# Side-chain swaps in an antibody against ribosomal protein uS17

The target was small ribosomal subunit protein uS17: MSERNQRKVYVGRVVSDKMDKTITVLVETYKKHPLYGKRVKYSKKYKAHDEHNEAKVGDIVKIMETRPLSATKRFRLVEIVEKAVVL

The starting antibody Fv, with each chain numbered sequentially: VH: EVQLLESGGGLVQPGGSLRLSCAASGFTFSSYRMSWVRQAPGKGLEWVSSIRAGSGNTYYADSVKGRFTISRDNSKNTLYLQMNSLRAEDTAVYYCARSPLFYGYGLLGFDVWGQGTTVTVSS VL: QAVLTQPASLSASPGASASLTCTLRSGIDVGYKSIYWYQQKPGSPPQYLLRYLFDSNKQQGSGVPSRFSGSKDASANAGILLISGLQSEDEADYYCMIHHKLRYVFGGGTKLTVL

Every structure and outcome here was predicted by computer, and no binding was measured.

## Light-chain L53R

The first candidate put arginine in place of light-chain L53, a CDR-L2 residue that rested against target V9. Predicted binding was weaker. The variant could not be placed reliably on the target, but a charged side chain was probably a poor substitute for leucine beside a nonpolar valine.

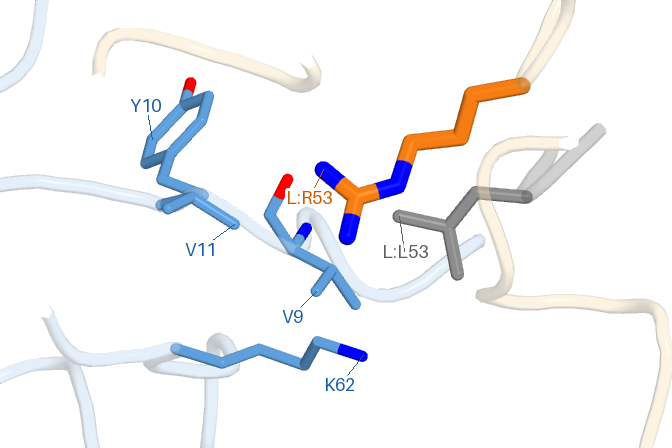
Light-chain L53R near target V9, Y10, V11 and K62, with the old side chain in gray, the new one in orange and target residues in blue. Throughout, dashed lines are the polar contacts of just the one model drawn; the text follows the consensus of the predictions, so the two can differ.

## Heavy-chain R33W

Heavy-chain R33, in CDR-H1, formed a salt bridge with target E82. Swapping it for tryptophan was disfavored by the calculation. No dependable structure emerged, though the likely cost was the positive charge, which tryptophan cannot offer to a glutamate.

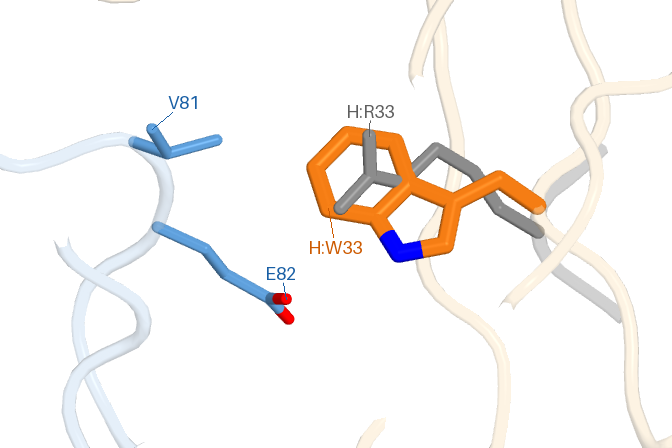
Heavy-chain R33W beside target V81 and E82.

## Light-chain H99V

In CDR-L3, light-chain H99 hydrogen-bonded to target E79 and lay against target V81. A candidate with valine there was inferior by the score, and its binding geometry was uncertain. Valine has no polar side-chain atoms, so it presumably gave up the hydrogen bond along with the ring's fit.

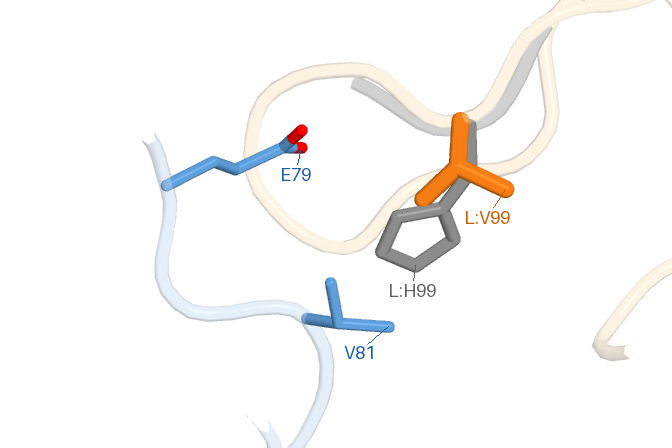
Light-chain H99V overlaid on the earlier design's pose, with target E79 and V81.

## Heavy-chain R33N

Asparagine was next to replace heavy-chain R33, the salt-bridge partner of target E82. This swap weakened predicted binding and left the new contacts unresolved. Asparagine is polar but short and neutral, which suggested that polarity could not stand in for arginine's charge and reach.

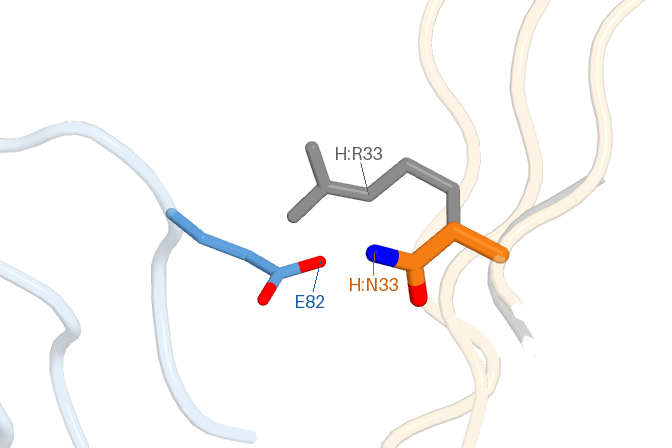
Heavy-chain R33N overlaid on the earlier design's pose, with target E82.

## Light-chain H99I

This candidate exchanged light-chain H99, which touched target E79 and V81, for isoleucine. The calculation disfavored it and gave no trustworthy pose. Isoleucine offers more nonpolar surface than valine, but that apparently did not make up for having no hydrogen bond to offer the glutamate.

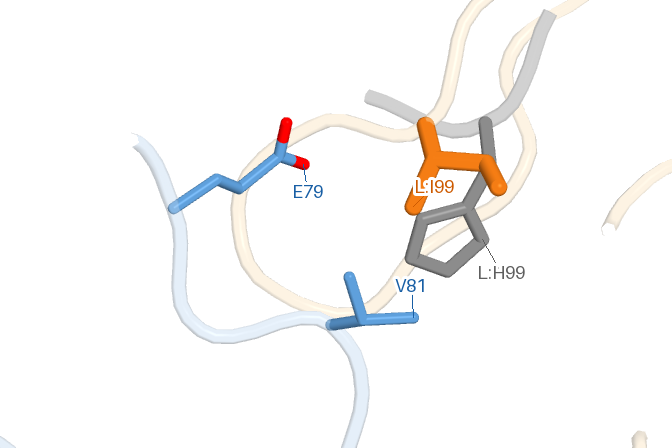
Light-chain H99I next to target E79 and V81.

## Light-chain N57I

Light-chain N57, in CDR-L2, only grazed target V9 before it was changed to isoleucine. The result was inferior by the score. A nonpolar residue near a valine might seem a natural match, but the variant's placement was unreliable, and the faint original contact did not explain the loss.

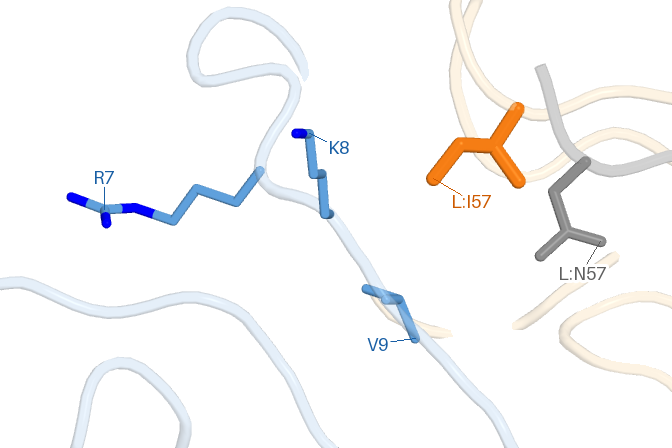
Light-chain N57I with target R7, K8 and V9.

## Heavy-chain R33P

Here proline took the place of heavy-chain R33, opposite target E82. Predicted binding came out weaker, with no well-defined complex. Proline may have strained the loop, but the simpler reading was that it shared a shortcoming with tryptophan and asparagine: none could form the salt bridge.

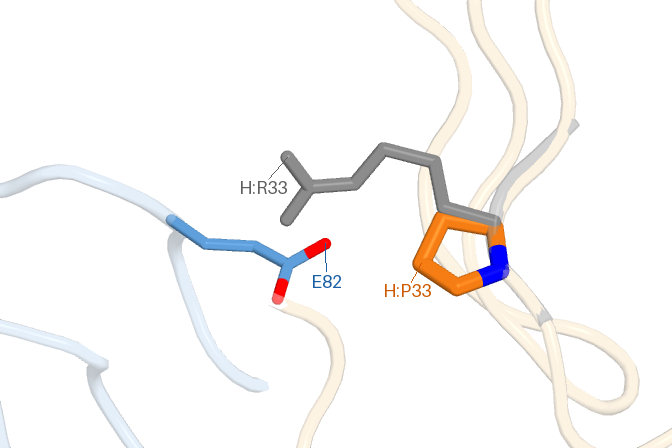
Heavy-chain R33P overlaid on the earlier design's pose, near target E82.

## Light-chain H99N

Another swap at light-chain H99 presented asparagine to that residue's partners, target E79 and V81. It was disfavored by the calculation, so the starting sequence remained the best design so far. The new contacts could not be established. Since asparagine can donate hydrogen bonds, histidine's advantage over all three replacements probably lay in combining polarity with the reach and shape of a ring.

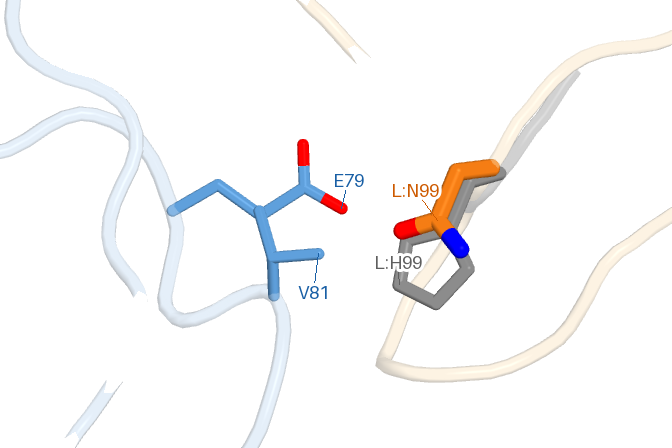
Light-chain H99N alongside target E79 and V81.

## Heavy-chain S55P

Heavy-chain S55, a CDR-H2 residue with no consistent target contact, became proline. Predicted binding was stronger, and this candidate became the best design so far. The proline made no lasting contact either, so direct interactions did not explain the gain. Because proline restricts the backbone, it may have steadied the loop bearing heavy-chain R52 and N57, which did touch the target.

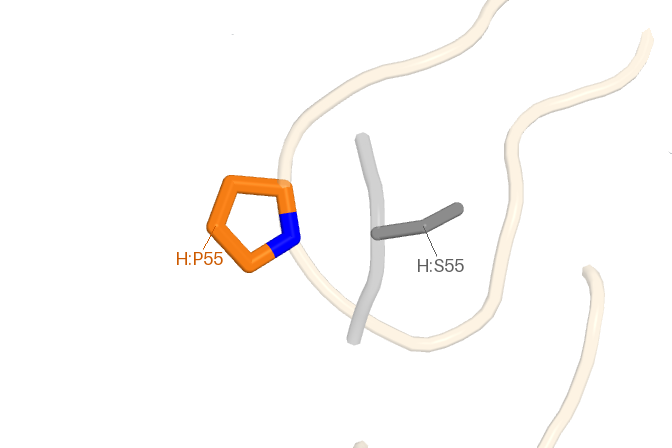
Heavy-chain S55P with the two designs superimposed and no target residue close enough to draw.

## Light-chain L102I

With heavy-chain S55P carried forward, isoleucine replaced light-chain L102, which nestled against target I80 and K83 from CDR-L3. The candidate was far inferior by the score and could not be positioned with confidence. Isoleucine matches leucine in size but branches closer to the backbone, so this site seemed sensitive to shape.

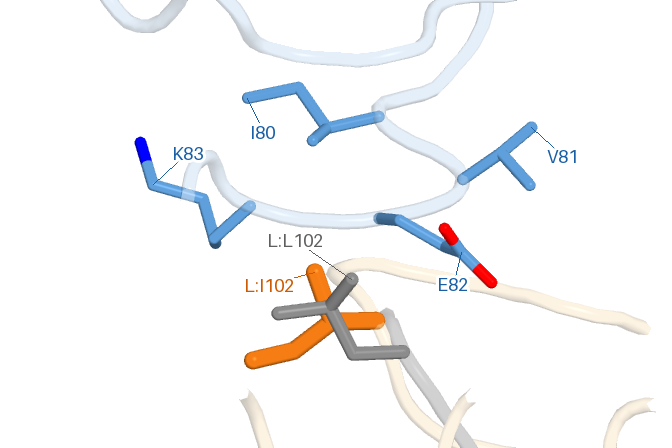
Light-chain L102I beside target I80, V81, E82 and K83.

## Light-chain L102F

The same light-chain leucine, in contact with target I80 and K83, was then swapped for phenylalanine. The calculation disfavored the change.

The ring touched the whole target stretch from I80 to K83, while heavy-chain Y59 gained contact with target E82 and heavy-chain Y105 with target T29. However, heavy-chain R52 parted from target V85, and heavy-chain N57 lost its hydrogen bond to the backbone of target A84. The larger side chain may have shifted the fit at the expense of those CDR-H2 interactions.

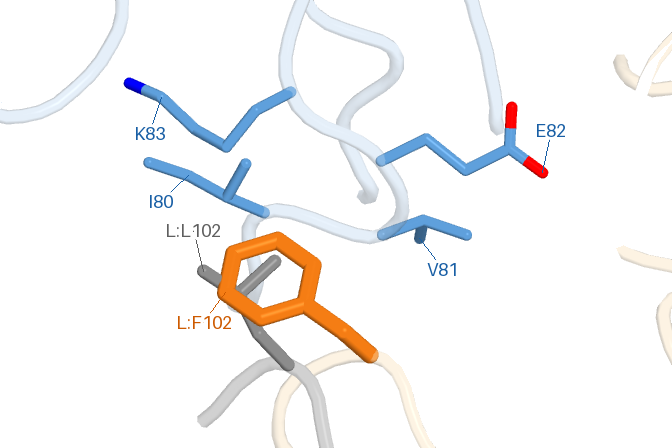
Light-chain L102F with the target stretch from I80 to K83.

## Light-chain F54K

In the best design so far, light-chain F54 of CDR-L2 leaned on target R7 and M64. With lysine in its place, predicted binding was much weaker. There was no reliable structure to inspect, but an aromatic ring suits both methionine and the flat face of arginine. Lysine likely sacrificed that packing while bringing a positive charge near another.

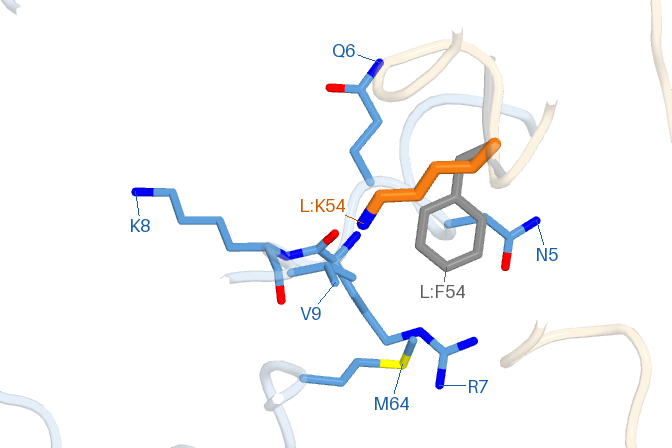
Light-chain F54K overlaid on the earlier design's pose, with target N5 through V9 and M64.

## Heavy-chain G56L

Leucine was introduced at heavy-chain G56, a CDR-H2 position without a persistent target contact. This candidate proved inferior by the score, and its pose was uncertain. Contacts offered no explanation, although glycine can adopt backbone angles that are costly for other residues, and the loop may have needed them.

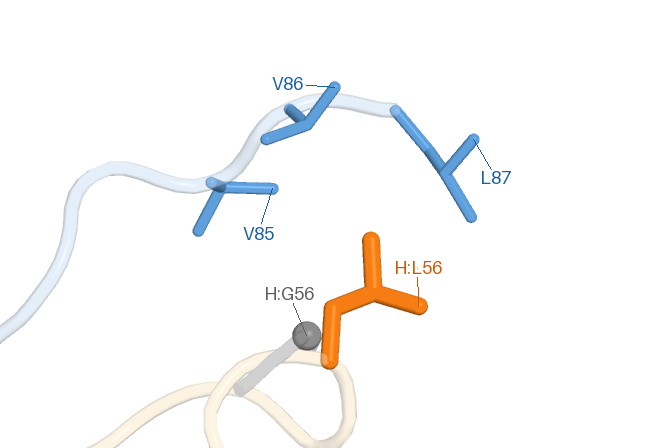
Heavy-chain G56L near target V85, V86 and L87.

## Heavy-chain Y103I

Heavy-chain Y103 sat in CDR-H3 without any steady hold on the target. Its swap to isoleucine was favored by the calculation and joined heavy-chain S55P in the best design so far.

The new side chain settled against target I60, and nearby heavy-chain L101 gained contacts with target V81 and E82. A compact aliphatic residue probably fitted this nonpolar spot better than tyrosine, letting the loop lie closer to the target.

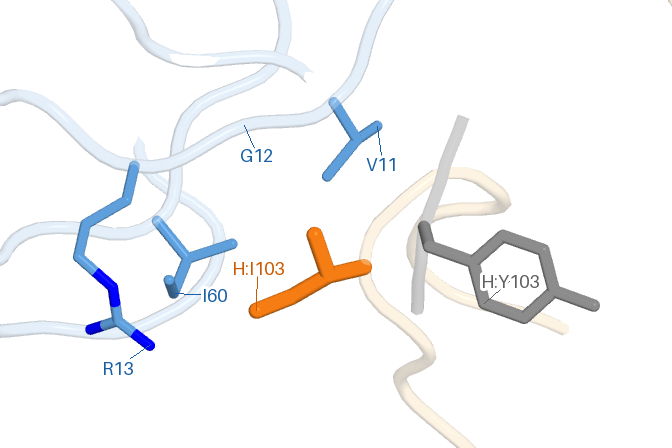
Heavy-chain Y103I with target V11, G12, R13 and I60.

## Light-chain K33R

Light-chain K33, in CDR-L1, made only glancing contact with target E79 at this stage. Changing it to arginine left predicted binding about the same, and lysine was retained. The arginine did form a salt bridge with target E79. The cost of drawing charged groups out of water may have offset their attraction.

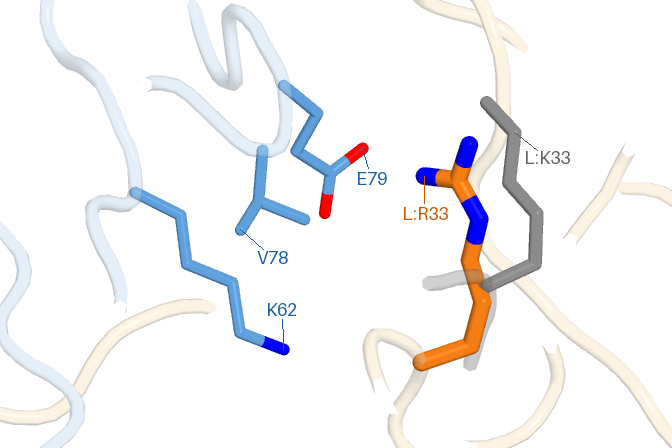
Light-chain K33R near target K62, V78 and E79.

## Light-chain S34D

The neighboring light-chain S34, which hydrogen-bonded to target K62, was replaced with aspartate. The candidate was superior by the score and took over as the best design so far. Aspartate formed a salt bridge with the same lysine, so the likely benefit was a complementary charge at a position already within reach of its partner.

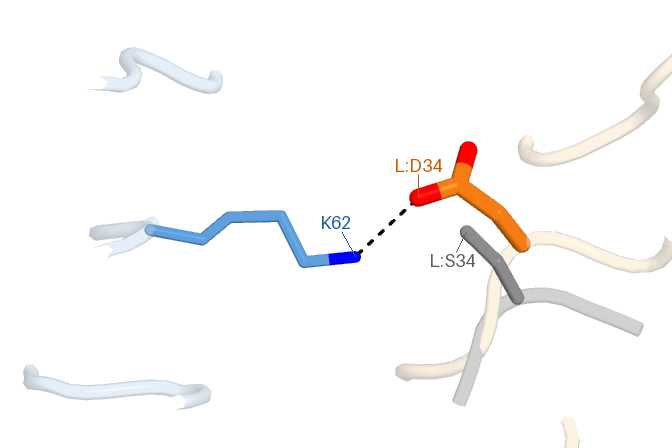
Light-chain S34D beside target K62.

## Heavy-chain L101V

This swap shortened heavy-chain L101, the CDR-H3 residue lying against target V81 and E82, to valine. Predicted binding grew weaker, so leucine stayed.

Valine merely brushed target V81. Heavy-chain L107 also lost contact with that residue, and light-chain K33 lost a salt bridge it had by then formed with target E79. Hydrogen bonds appeared from heavy-chain R33 to the backbone of target V81 and from light-chain Y32 to target R76, but apparently did not compensate. Leucine's length seemed to support the packing here.

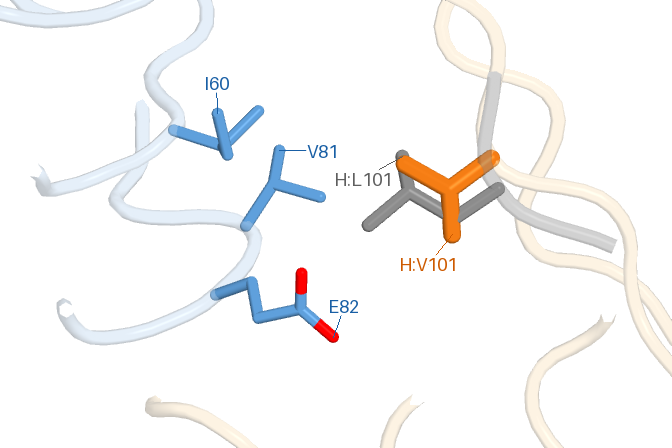
Heavy-chain L101V with target I60, V81 and E82.

## Light-chain S56D

Aspartate replaced light-chain S56, a CDR-L2 residue hydrogen-bonded to the backbone of target N5. The two designs were about level by the score, and the swap was not kept. Aspartate only skimmed target N5 and Q6, while light-chain Y32 gained a hydrogen bond to target R76. The lost and gained interactions may have roughly canceled.

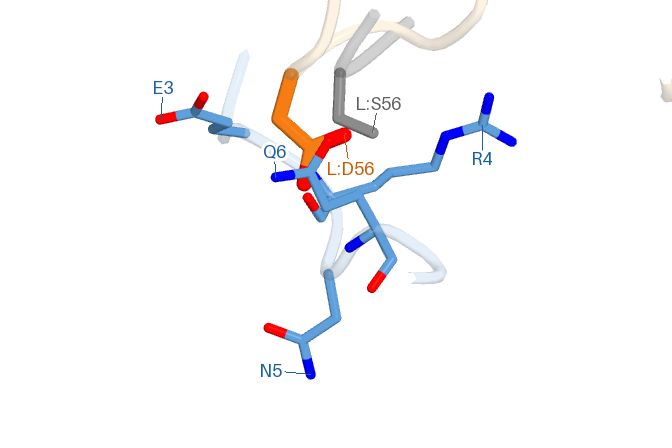
Light-chain S56D near target E3, R4, N5 and Q6.

## Heavy-chain S55P and Y103I with light-chain S34D

The best design overall carried these three swaps: VH: EVQLLESGGGLVQPGGSLRLSCAASGFTFSSYRMSWVRQAPGKGLEWVSSIRAGPGNTYYADSVKGRFTISRDNSKNTLYLQMNSLRAEDTAVYYCARSPLFIGYGLLGFDVWGQGTTVTVSS VL: QAVLTQPASLSASPGASASLTCTLRSGIDVGYKDIYWYQQKPGSPPQYLLRYLFDSNKQQGSGVPSRFSGSKDASANAGILLISGLQSEDEADYYCMIHHKLRYVFGGGTKLTVL

Its predicted binding was far stronger than that of the starting design, although confidence in the modeled interface was moderate.

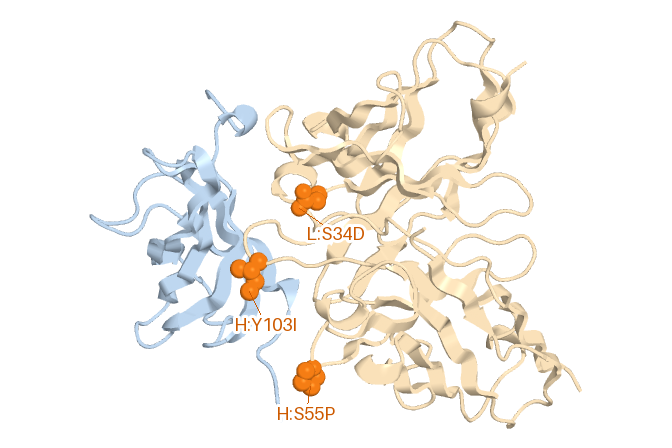
The whole final complex, with the target in pale blue, the binder in pale orange and the side chains that differ from the start as orange spheres.

## What uS17 wants from a binder

The predictions favored matching the target's charged residues with suitable partners: arginine at heavy-chain 33 for target E82, aspartate at light-chain 34 for target K62, and histidine at light-chain 99 for target E79 and the nearby V81. Lysine and arginine served about equally at light-chain 33, facing target E79.

They also favored nonpolar side chains of particular shapes. Leucine was preferred at light-chain 53 against target V9, at light-chain 102 against target I80 and K83, and at heavy-chain 101 against target V81 and E82. Isoleucine at heavy-chain 103 suited target I60, and phenylalanine at light-chain 54 suited target R7 and M64.

In CDR-H2, the calculation preferred heavy-chain P55 and G56, possibly for loop shape. The final model also had heavy-chain R52 salt-bridged to target E82, heavy-chain N57 hydrogen-bonded to the backbone of the target's tail, and heavy-chain G104 paired backbone to backbone with target V11, though no swap tested those positions.

The predictions argued against removing the charge at heavy-chain 33, adding positive charge at light-chain 53 or 54, or trading light-chain H99 for an aliphatic or smaller polar residue. They also disfavored isoleucine at light-chain 57 and reshaping the leucines at heavy-chain 101 and light-chain 102, even with a swap as conservative as light-chain L102I.